# Design review: a minibinder against lactam utilization protein lamB

The starting design is a 79-residue minibinder that meets lactam utilization protein lamB with two helices and two strands.

Target sequence: MQKGPDDELMPMIDLANVACGFHGGDPVTMHKTIKLAKKYNVPVGAHPSLPDREGFGRRYIDISPADLYDQLVYQIGALVGMLRAEGMELNHVKTHGYLYRFTQASEEHCEAVIRAIKLFNVPCVQVAGSRQEKMAAKFGVPFIPEFYPDLHYDTAGGLVPLLTSSRVPIDTIKEKVEKLINQDIVLTQENEPVRIGLEGRSFSCCIHSDLPSKSRNGQSIAQSPKLTQAGQTL

Starting design: GDDDVEEEDEELFRLMKEYDDPWWKELQEFVTRVVREKVGEDNLDSVTIFFFKQLEVGVDEDGDVVSEFFDSILVKRNN

Structure prediction before any mutation:
């Protein structure tokens, strides 16, 4: 977890996940971030959480499925209101922090999350092979599964943070991505294979990066990279 | 004023466009090759690969901006 000004990063990114006031952010900062995203033509998704500001949405909070549903509708709806004020539309929803583990452990809470997202008619973005992915399919919510080759998975599907603050060596990333693409598996810390279930489906690989310490050389991208013929754009 | 904010944003944008990431470029080329080999040359139209950057952003309890930055690769199956 890193601290840094978002106005220095917005020119360099293609997609923003904006905290919706529960784990972080507030109405004023949410709107300022949306104005920056508008200026740089960056699509915006909602990043809702449990009501855990002190723990930045990463701690368990006991909450009923009905209350969780209402809290998600509130958070996403607030961001949608601010997006509409700028003539923008919501791009997607990606839940933050402990909500991933909560929805892995509880089918009823997972359903509440997916039903809340369904109201807004946008894709759900979350961990590949997750209960959220299966529930999204059940309710007809488009889903963009994410894979984190710079993290370890445990046998329960949890994500284990890396111990280093430096970028993972590229050969390690290459190996994990190749195994996912060719074999549909990830390795646990104990090198045990876990089948993700992505074969034949779309997915996203996400790699944690350092915050830029200086401007990026010529890499201003106005939209998601268009990759016809082999990934030449960035 | 608004003019001052816009001028500072343009200067920041100029600084950001000088960023070069050989690590990321190498990974882009690798993933493209692996995906193409997996789907086969006769099926290249069955997949599109997007390389993009994501930001997760919020303001913590202390009022500090907290962000996570991702280099992301979307492998999209075209039907």
């Amino acid at each position: 977890m890193q601290k840094g000004p978002d106005d220095e990063l917005m020119p360099m990114i293609d997609l923003a996940n904006v905290a919706c006031g529960f784990h972080g952010g507030d109405p004023v900062t949410m709107h300022k971030t949306i104005k920056l995203a508008k200026k740089y033509n960056v699509p915006v998704g909602a990043h809702p959480s449990l009501p855990d500001r002190e723990g930045f949405g990463r701690r368990y909070i006991d909450i009923s499925p009905a209350d969780l549903y209402d809290q998600l509708v509130y958070q996403i709806g607030a961001l949608v209101g601010m997006l509409r004020a700028e003539g923008m539309e919501l791009n997607h929803v990606k839940t933050h922090g402990y909500l991933y583990r909560f929805t892995q452990a509880s089918e009823e809470h997972c359903e509440a999350v997916i039903r809340a997202i369904k109201l807004f008619n946008v894709p759900c973005v979350q961990v590949a092979g997750s209960r959220q992915e299966k529930m999204a399919a059940k309710f007809g919510v488009p889903f963009i599964p994410e894979f984190y080759p710079d993290l370890h998975y445990d046998t329960a599907g949890g994500l284990v943070p890396l111990l280093t603050s430096s970028r993972v060596p590229i050969d390690t990333i290459k190996e994990k991505v190749e195994k996912l693409i060719n074999q549909d598996i990830v390795l646990t810390q104990e090198n045990e294979p876990v089948r993700i279930g992505l074969e034949g489906r779309s997915f996203s690989c996400c790699i944690h990066s350092d915050l830029p310490s200086k401007s990026r050389n010529g890499q201003s991208i106005a939209q998601s990279p268009k990759l016809t013929q082999a990934g030449q754009t960035l | 004023g608004d003019d001052d904010v816009e001028e500072e944003d343009e200067e920041l944008f100029r600084l950001m466009k000088e960023y070069d990431d050989p690590w990321w470029k190498e990974l882009q080329e690798f993933v493209t090759r692996v995906v193409r080999e997996k789907v086969g040359e006769d099926n290249l139209d069955s997949v599109t690969i997007f390389f993009f950057k994501q930001l997760e952003v919020g303001v913590d309890e202390d009022g500090d901006v907290v962000s996570e930055f991702f280099d992301s690769i979307l492998v999209k199956r075209n039907n």

The binder's first strand pairs through backbone hydrogen bonds with the target around L15 and N17, and its second runs along target F203 to S209. The second helix lays W23, L27, F30 and V34 against the target helix spanning I170 to I181. The first helix has a lighter footprint, with F13 on target P11 and M16 on target M12.

However plausible, the structures and binding effects described here are computed predictions, not measurements. Each candidate is built on and compared with the baseline, the best design so far. All changes are to the binder.

## R14->L

With R14->L, predicted binding is essentially unchanged. Neither arginine nor leucine keeps a lasting contact with the target from this first-helix position, so the added hydrophobic surface has no obvious partner. The binder settles differently, but the starting design remains the baseline.

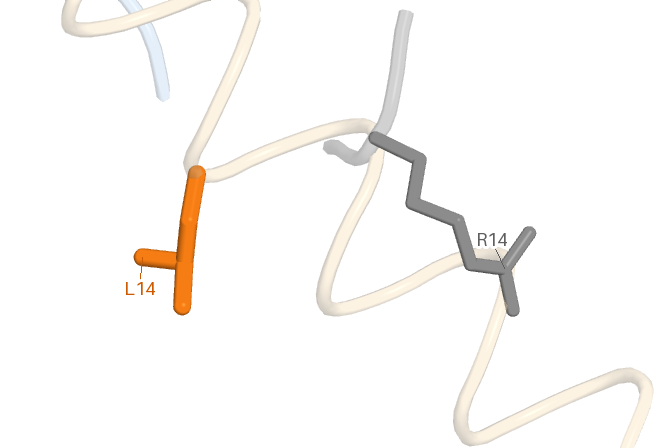
R14->L with the old binder overlaid on the new pose, the old side chain gray and the new one orange; target residues, blue in other close-ups, are too distant to appear. Here and below, any dashes link polar atoms that lie close in one sampled model; the discussion ignores those that don't recur across predictions.

## R77->Y

R77->Y is predicted to improve binding. At the end of the second strand, both residues lie against target G200 and R201 and make a backbone hydrogen bond to S202. The benefit may come from removing a positive charge beside target R201. The binder also shifts, bringing its D9 and E10 onto target L36, with D9 hydrogen-bonded to target T33. This candidate becomes the baseline.

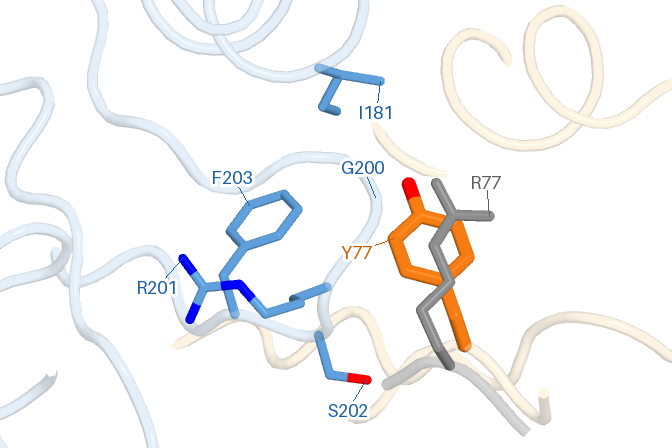
R77->Y beside target I181, G200, R201, S202 and F203.

## F30->A + F69->V

Predicted binding is weaker with F30->A + F69->V. In the second helix, alanine still touches target K174 but no longer reaches E178. In the second strand, valine keeps the backbone bond to target S209 and the contact with L211. The binder moves, and its E10 loses a salt bridge to target K39. Either smaller side chain could be responsible, and neither is kept.

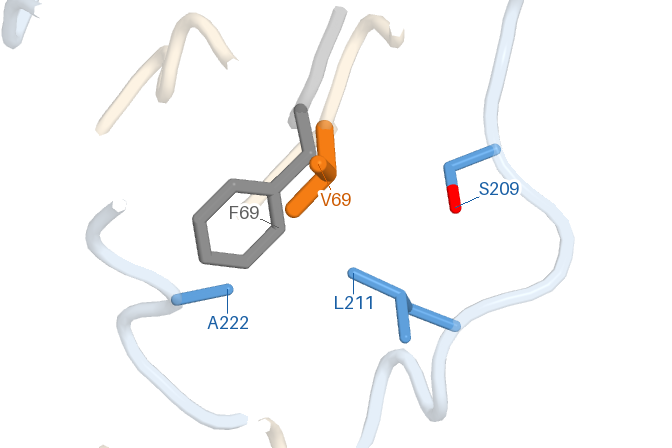
F69->V with target S209, L211 and A222.

## F13->S

F13->S leaves predicted binding about where it was. In the baseline's pose, binder F13 sits in a largely hydrophobic patch of target A16, T33, L36, A37, Y40 and V42, all of which serine gives up. The binder repositions, and its F52 and K53 gain contacts with target D14 and I13, which may offset the loss. Phenylalanine stays.

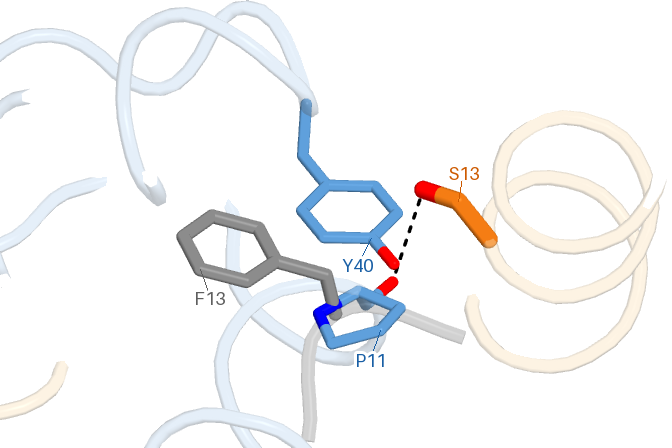
F13->S with target P11 and Y40, the old binder overlaid on the new pose.

## I73->F + L74->Y

Together, I73->F + L74->Y are expected to help. In the second strand, F73 preserves the backbone pairing with target C205 and reaches V177 on the neighboring target helix. Y74 keeps leucine's contacts with target F203 and S204 and adds M12 and S202. The rings probably fill space on both faces of the strand, though their contributions cannot be separated. Both enter the baseline.

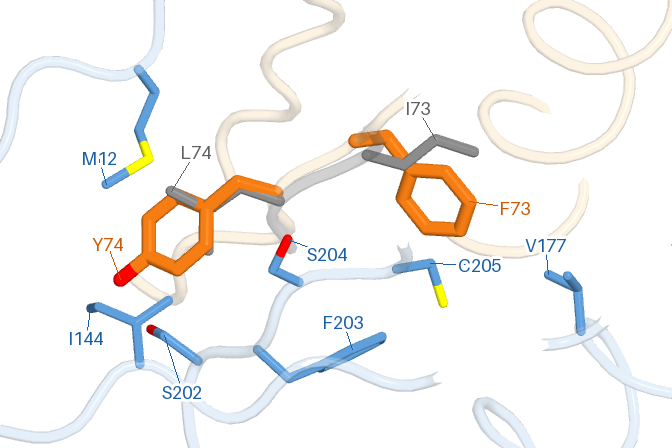
I73->F + L74->Y among target M12, I144, V177 and S202 to C205.

## L55->F + F73->Y

L55->F + F73->Y is predicted to impair binding. In the first strand, F55 retains the backbone bonds to target L15 and N17 and adds a contact with A16. Y73 stays paired with target C205 but loses V177. A hydroxyl may suit that nonpolar spot poorly, or the ring at binder position 55 may crowd the paired strands. The baseline stands.

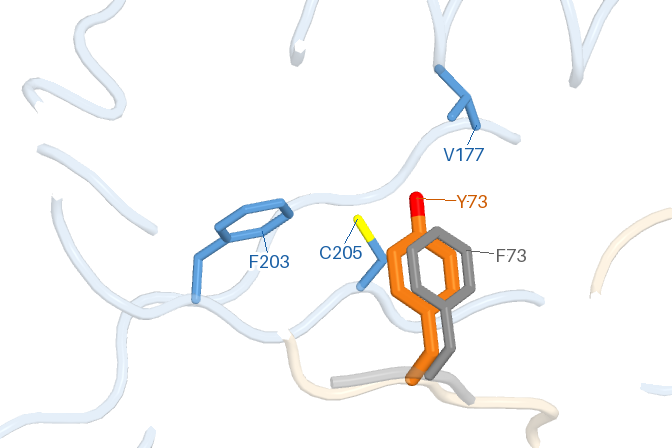
F73->Y next to target V177, F203 and C205.

## Y77->R

Predicted binding is sharply reduced by Y77->R. Tyrosine rests on target G200 and R201 and has a backbone hydrogen bond to S202, whereas the restored arginine holds no stable contact. The binder shifts, and its first helix loses links to target K214 and T33. Repulsion from target R201 would fit both this result and the earlier change in the opposite direction. Y77 is retained.

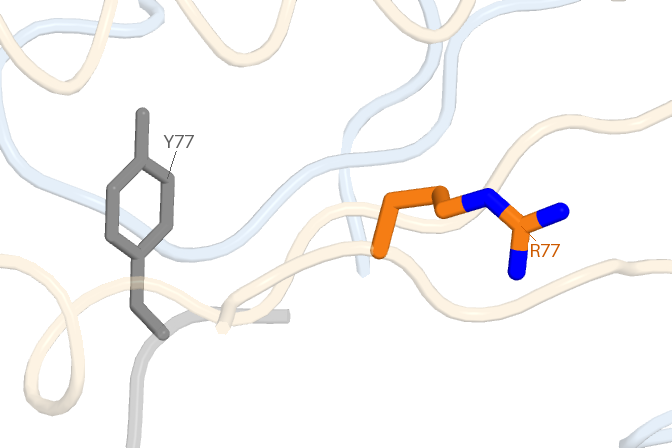
Y77->R with the old binder overlaid on the new pose and no target residue near enough to draw.

## F52->Y + E61->D

F52->Y + E61->D makes little difference to predicted binding. In the first strand, tyrosine keeps the ring's contacts with target M12, I13 and L15 and adds a hydrogen bond to S204. In the loop between the strands, aspartate trades a salt bridge with target R216 for one with R53. Both changes largely preserve the local chemistry, and neither is adopted.

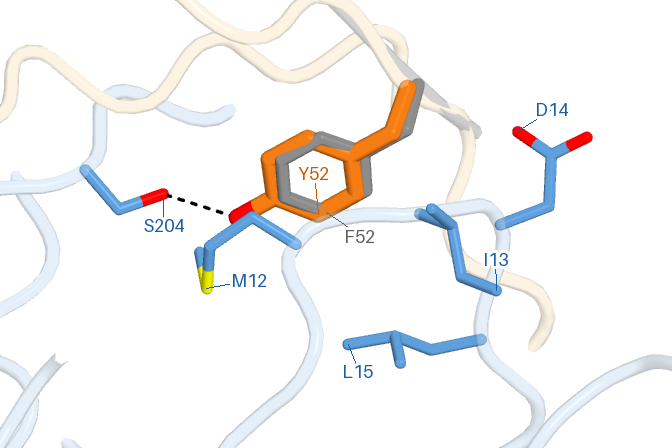
F52->Y alongside target M12 to L15 and S204.

## E6->T + F70->S

Predicted binding holds level with E6->T + F70->S. Binder position 6, in the first helix, only grazes target K32 and L36 with either residue. In the second strand, F70 lies against target C206, I207 and H208, which serine merely brushes. The contacts do not explain why losing this ring is tolerated. The baseline carries on without either change.

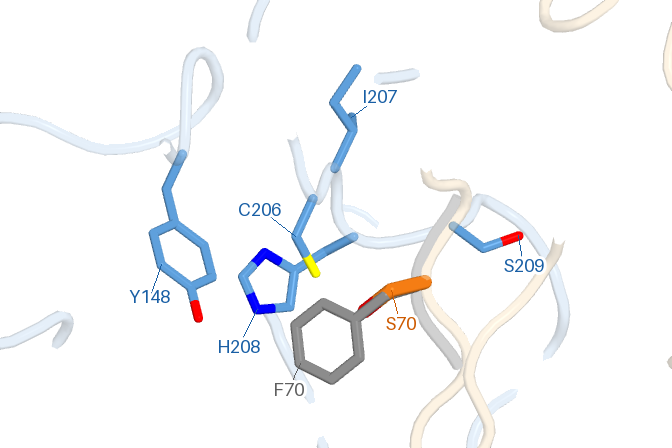
F70->S near target Y148 and C206 to S209.

## D71->L

D71->L is expected neither to help nor to hurt. Leucine keeps the second strand's backbone bond to target I207 and its contact with S209. Elsewhere, salt bridges to target K214 and R167 disappear while one forms with D14. This position seems to work mainly through its backbone, and aspartate remains.

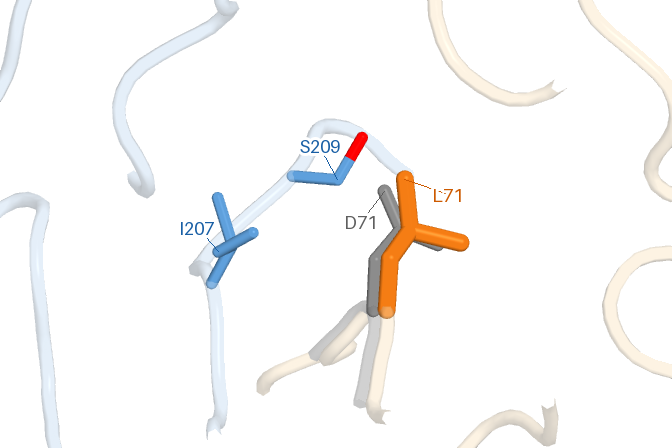
D71->L with target I207 and S209.

## F52->M + G58->M

The first-strand pair F52->M + G58->M is expected to hurt. Where F52 touches target M12, I13 and L15, methionine reaches only I13. Binder G58 lies lightly against target A19 and G25, while M58 presses on A19, H23 and F56. The cost could come from losing the ring's broad surface or from putting bulk where glycine fits. Both changes are dropped.

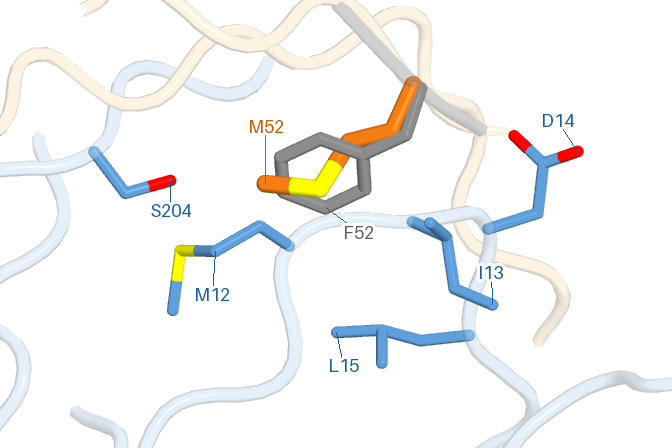
F52->M beside target M12 to L15 and S204.

## D9->L

Predicted binding is stronger with D9->L. In the first helix, aspartate hydrogen-bonds to target T33 and leans on L36, while leucine only skims T29, T33 and L36, so the direct contacts do not account for the gain. One possibility is that an uncharged residue is easier to shield from water against this target helix. L9 joins the baseline.

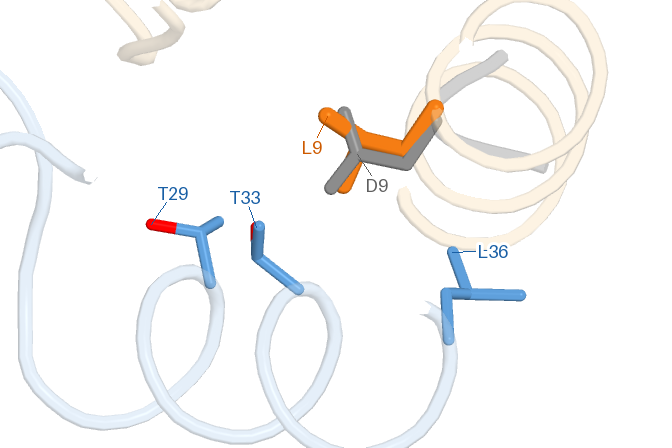
D9->L facing target T29, T33 and L36.

## Y77->I

Y77->I has no appreciable effect on predicted binding. Isoleucine loses target G200 but keeps the contact with R201 and the backbone hydrogen bond to S202. This suggests that a bulky, uncharged side chain is enough here, with or without a ring. The baseline keeps tyrosine.

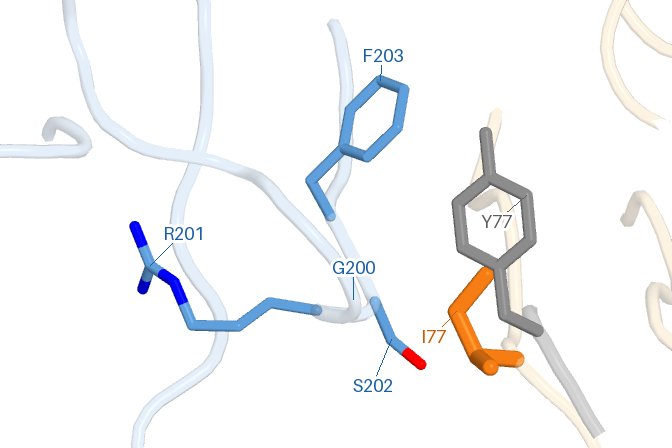
Y77->I with target G200 to F203.

## F30->E

After F30->E, predicted binding is about the same. Glutamate still lies against target K174, but the ring's contact with E178 gives way to two neighboring negative charges. Attraction to the lysine may balance that repulsion. An aromatic residue appears unnecessary at this position, although the change is not carried forward.

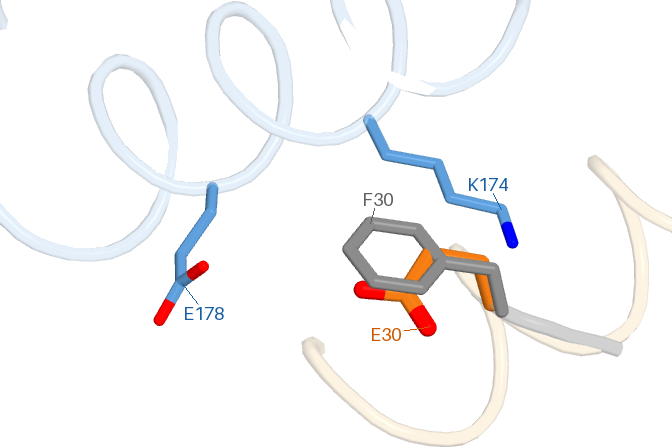
F30->E near target K174 and E178.

## F50->T + F52->Y

Predicted binding is effectively unchanged by F50->T + F52->Y. In the first strand, threonine keeps target M12 but loses D7. Y52 holds target M12 and I13, adds L15 and again hydrogen-bonds to S204. That bond brings no net gain in either candidate that has it, and the baseline is left as it is.

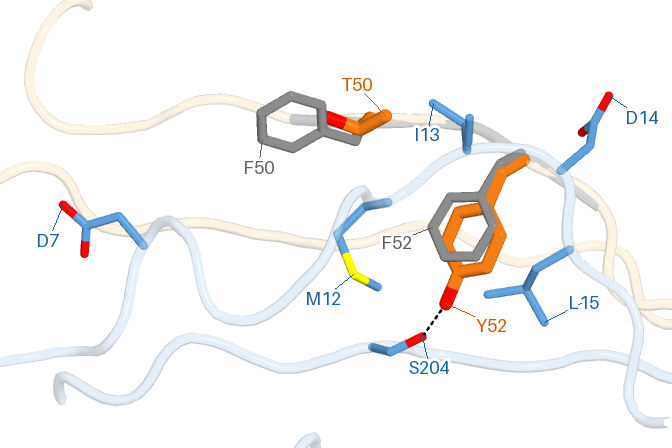
F50->T + F52->Y among target D7, M12 to L15 and S204.

## D9->L + I73->F + L74->Y + R77->Y

The best design overall carries these four changes. Its predicted binding is much stronger than that of the starting design, and its interface is modelled with confidence.

Final design: GDDDVEEELEELFRLMKEYDDPWWKELQEFVTRVVREKVGEDNLDSVTIFFFKQLEVGVDEDGDVVSEFFDSFYVKYNN

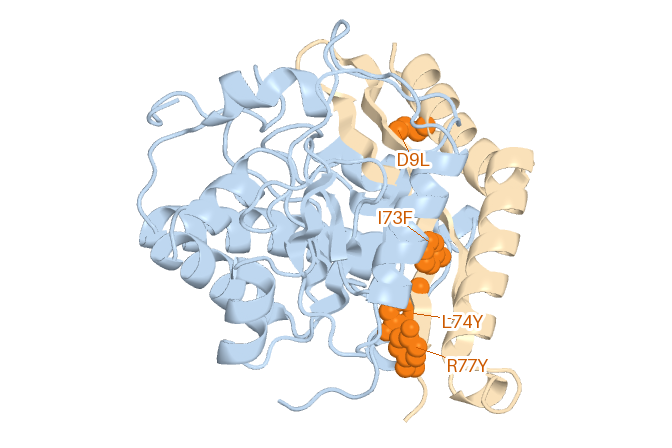
The whole final complex, with the target pale blue, the binder pale orange and the side chains that differ from the start as orange spheres.

## What this target wants from a binder

The predictions favor two strands paired with the target's backbone: binder positions 53, 55 and 57 along target L15 to A19, and 69, 71, 73 and 75 along target S209 to F203. The second helix adds hydrophobic contacts from W23, L27 and V34 to target I170, I173 and I181, though these positions are untested.

The clearest preferences lie toward the end of the second strand. Binder position 77 favors a bulky, uncharged residue, tyrosine or isoleucine, beside target R201. Binder F73 and Y74 are favored as a pair, reaching target V177 and M12. In the first helix, leucine is preferred to aspartate at position 9. Binder positions 6, 13, 14, 30, 50, 61, 70 and 71 each tolerate at least one replacement, and 52 accepts tyrosine, so even a well-packed side chain is not always needed.

Above all, the predictions argue against arginine at binder position 77. They also disfavor F30->A + F69->V, L55->F + F73->Y and F52->M + G58->M. Since none of these changes is tested alone, the cautious choice is to keep binder F69, L55, F73, G58 and an aromatic residue at 52, and to avoid alanine at 30.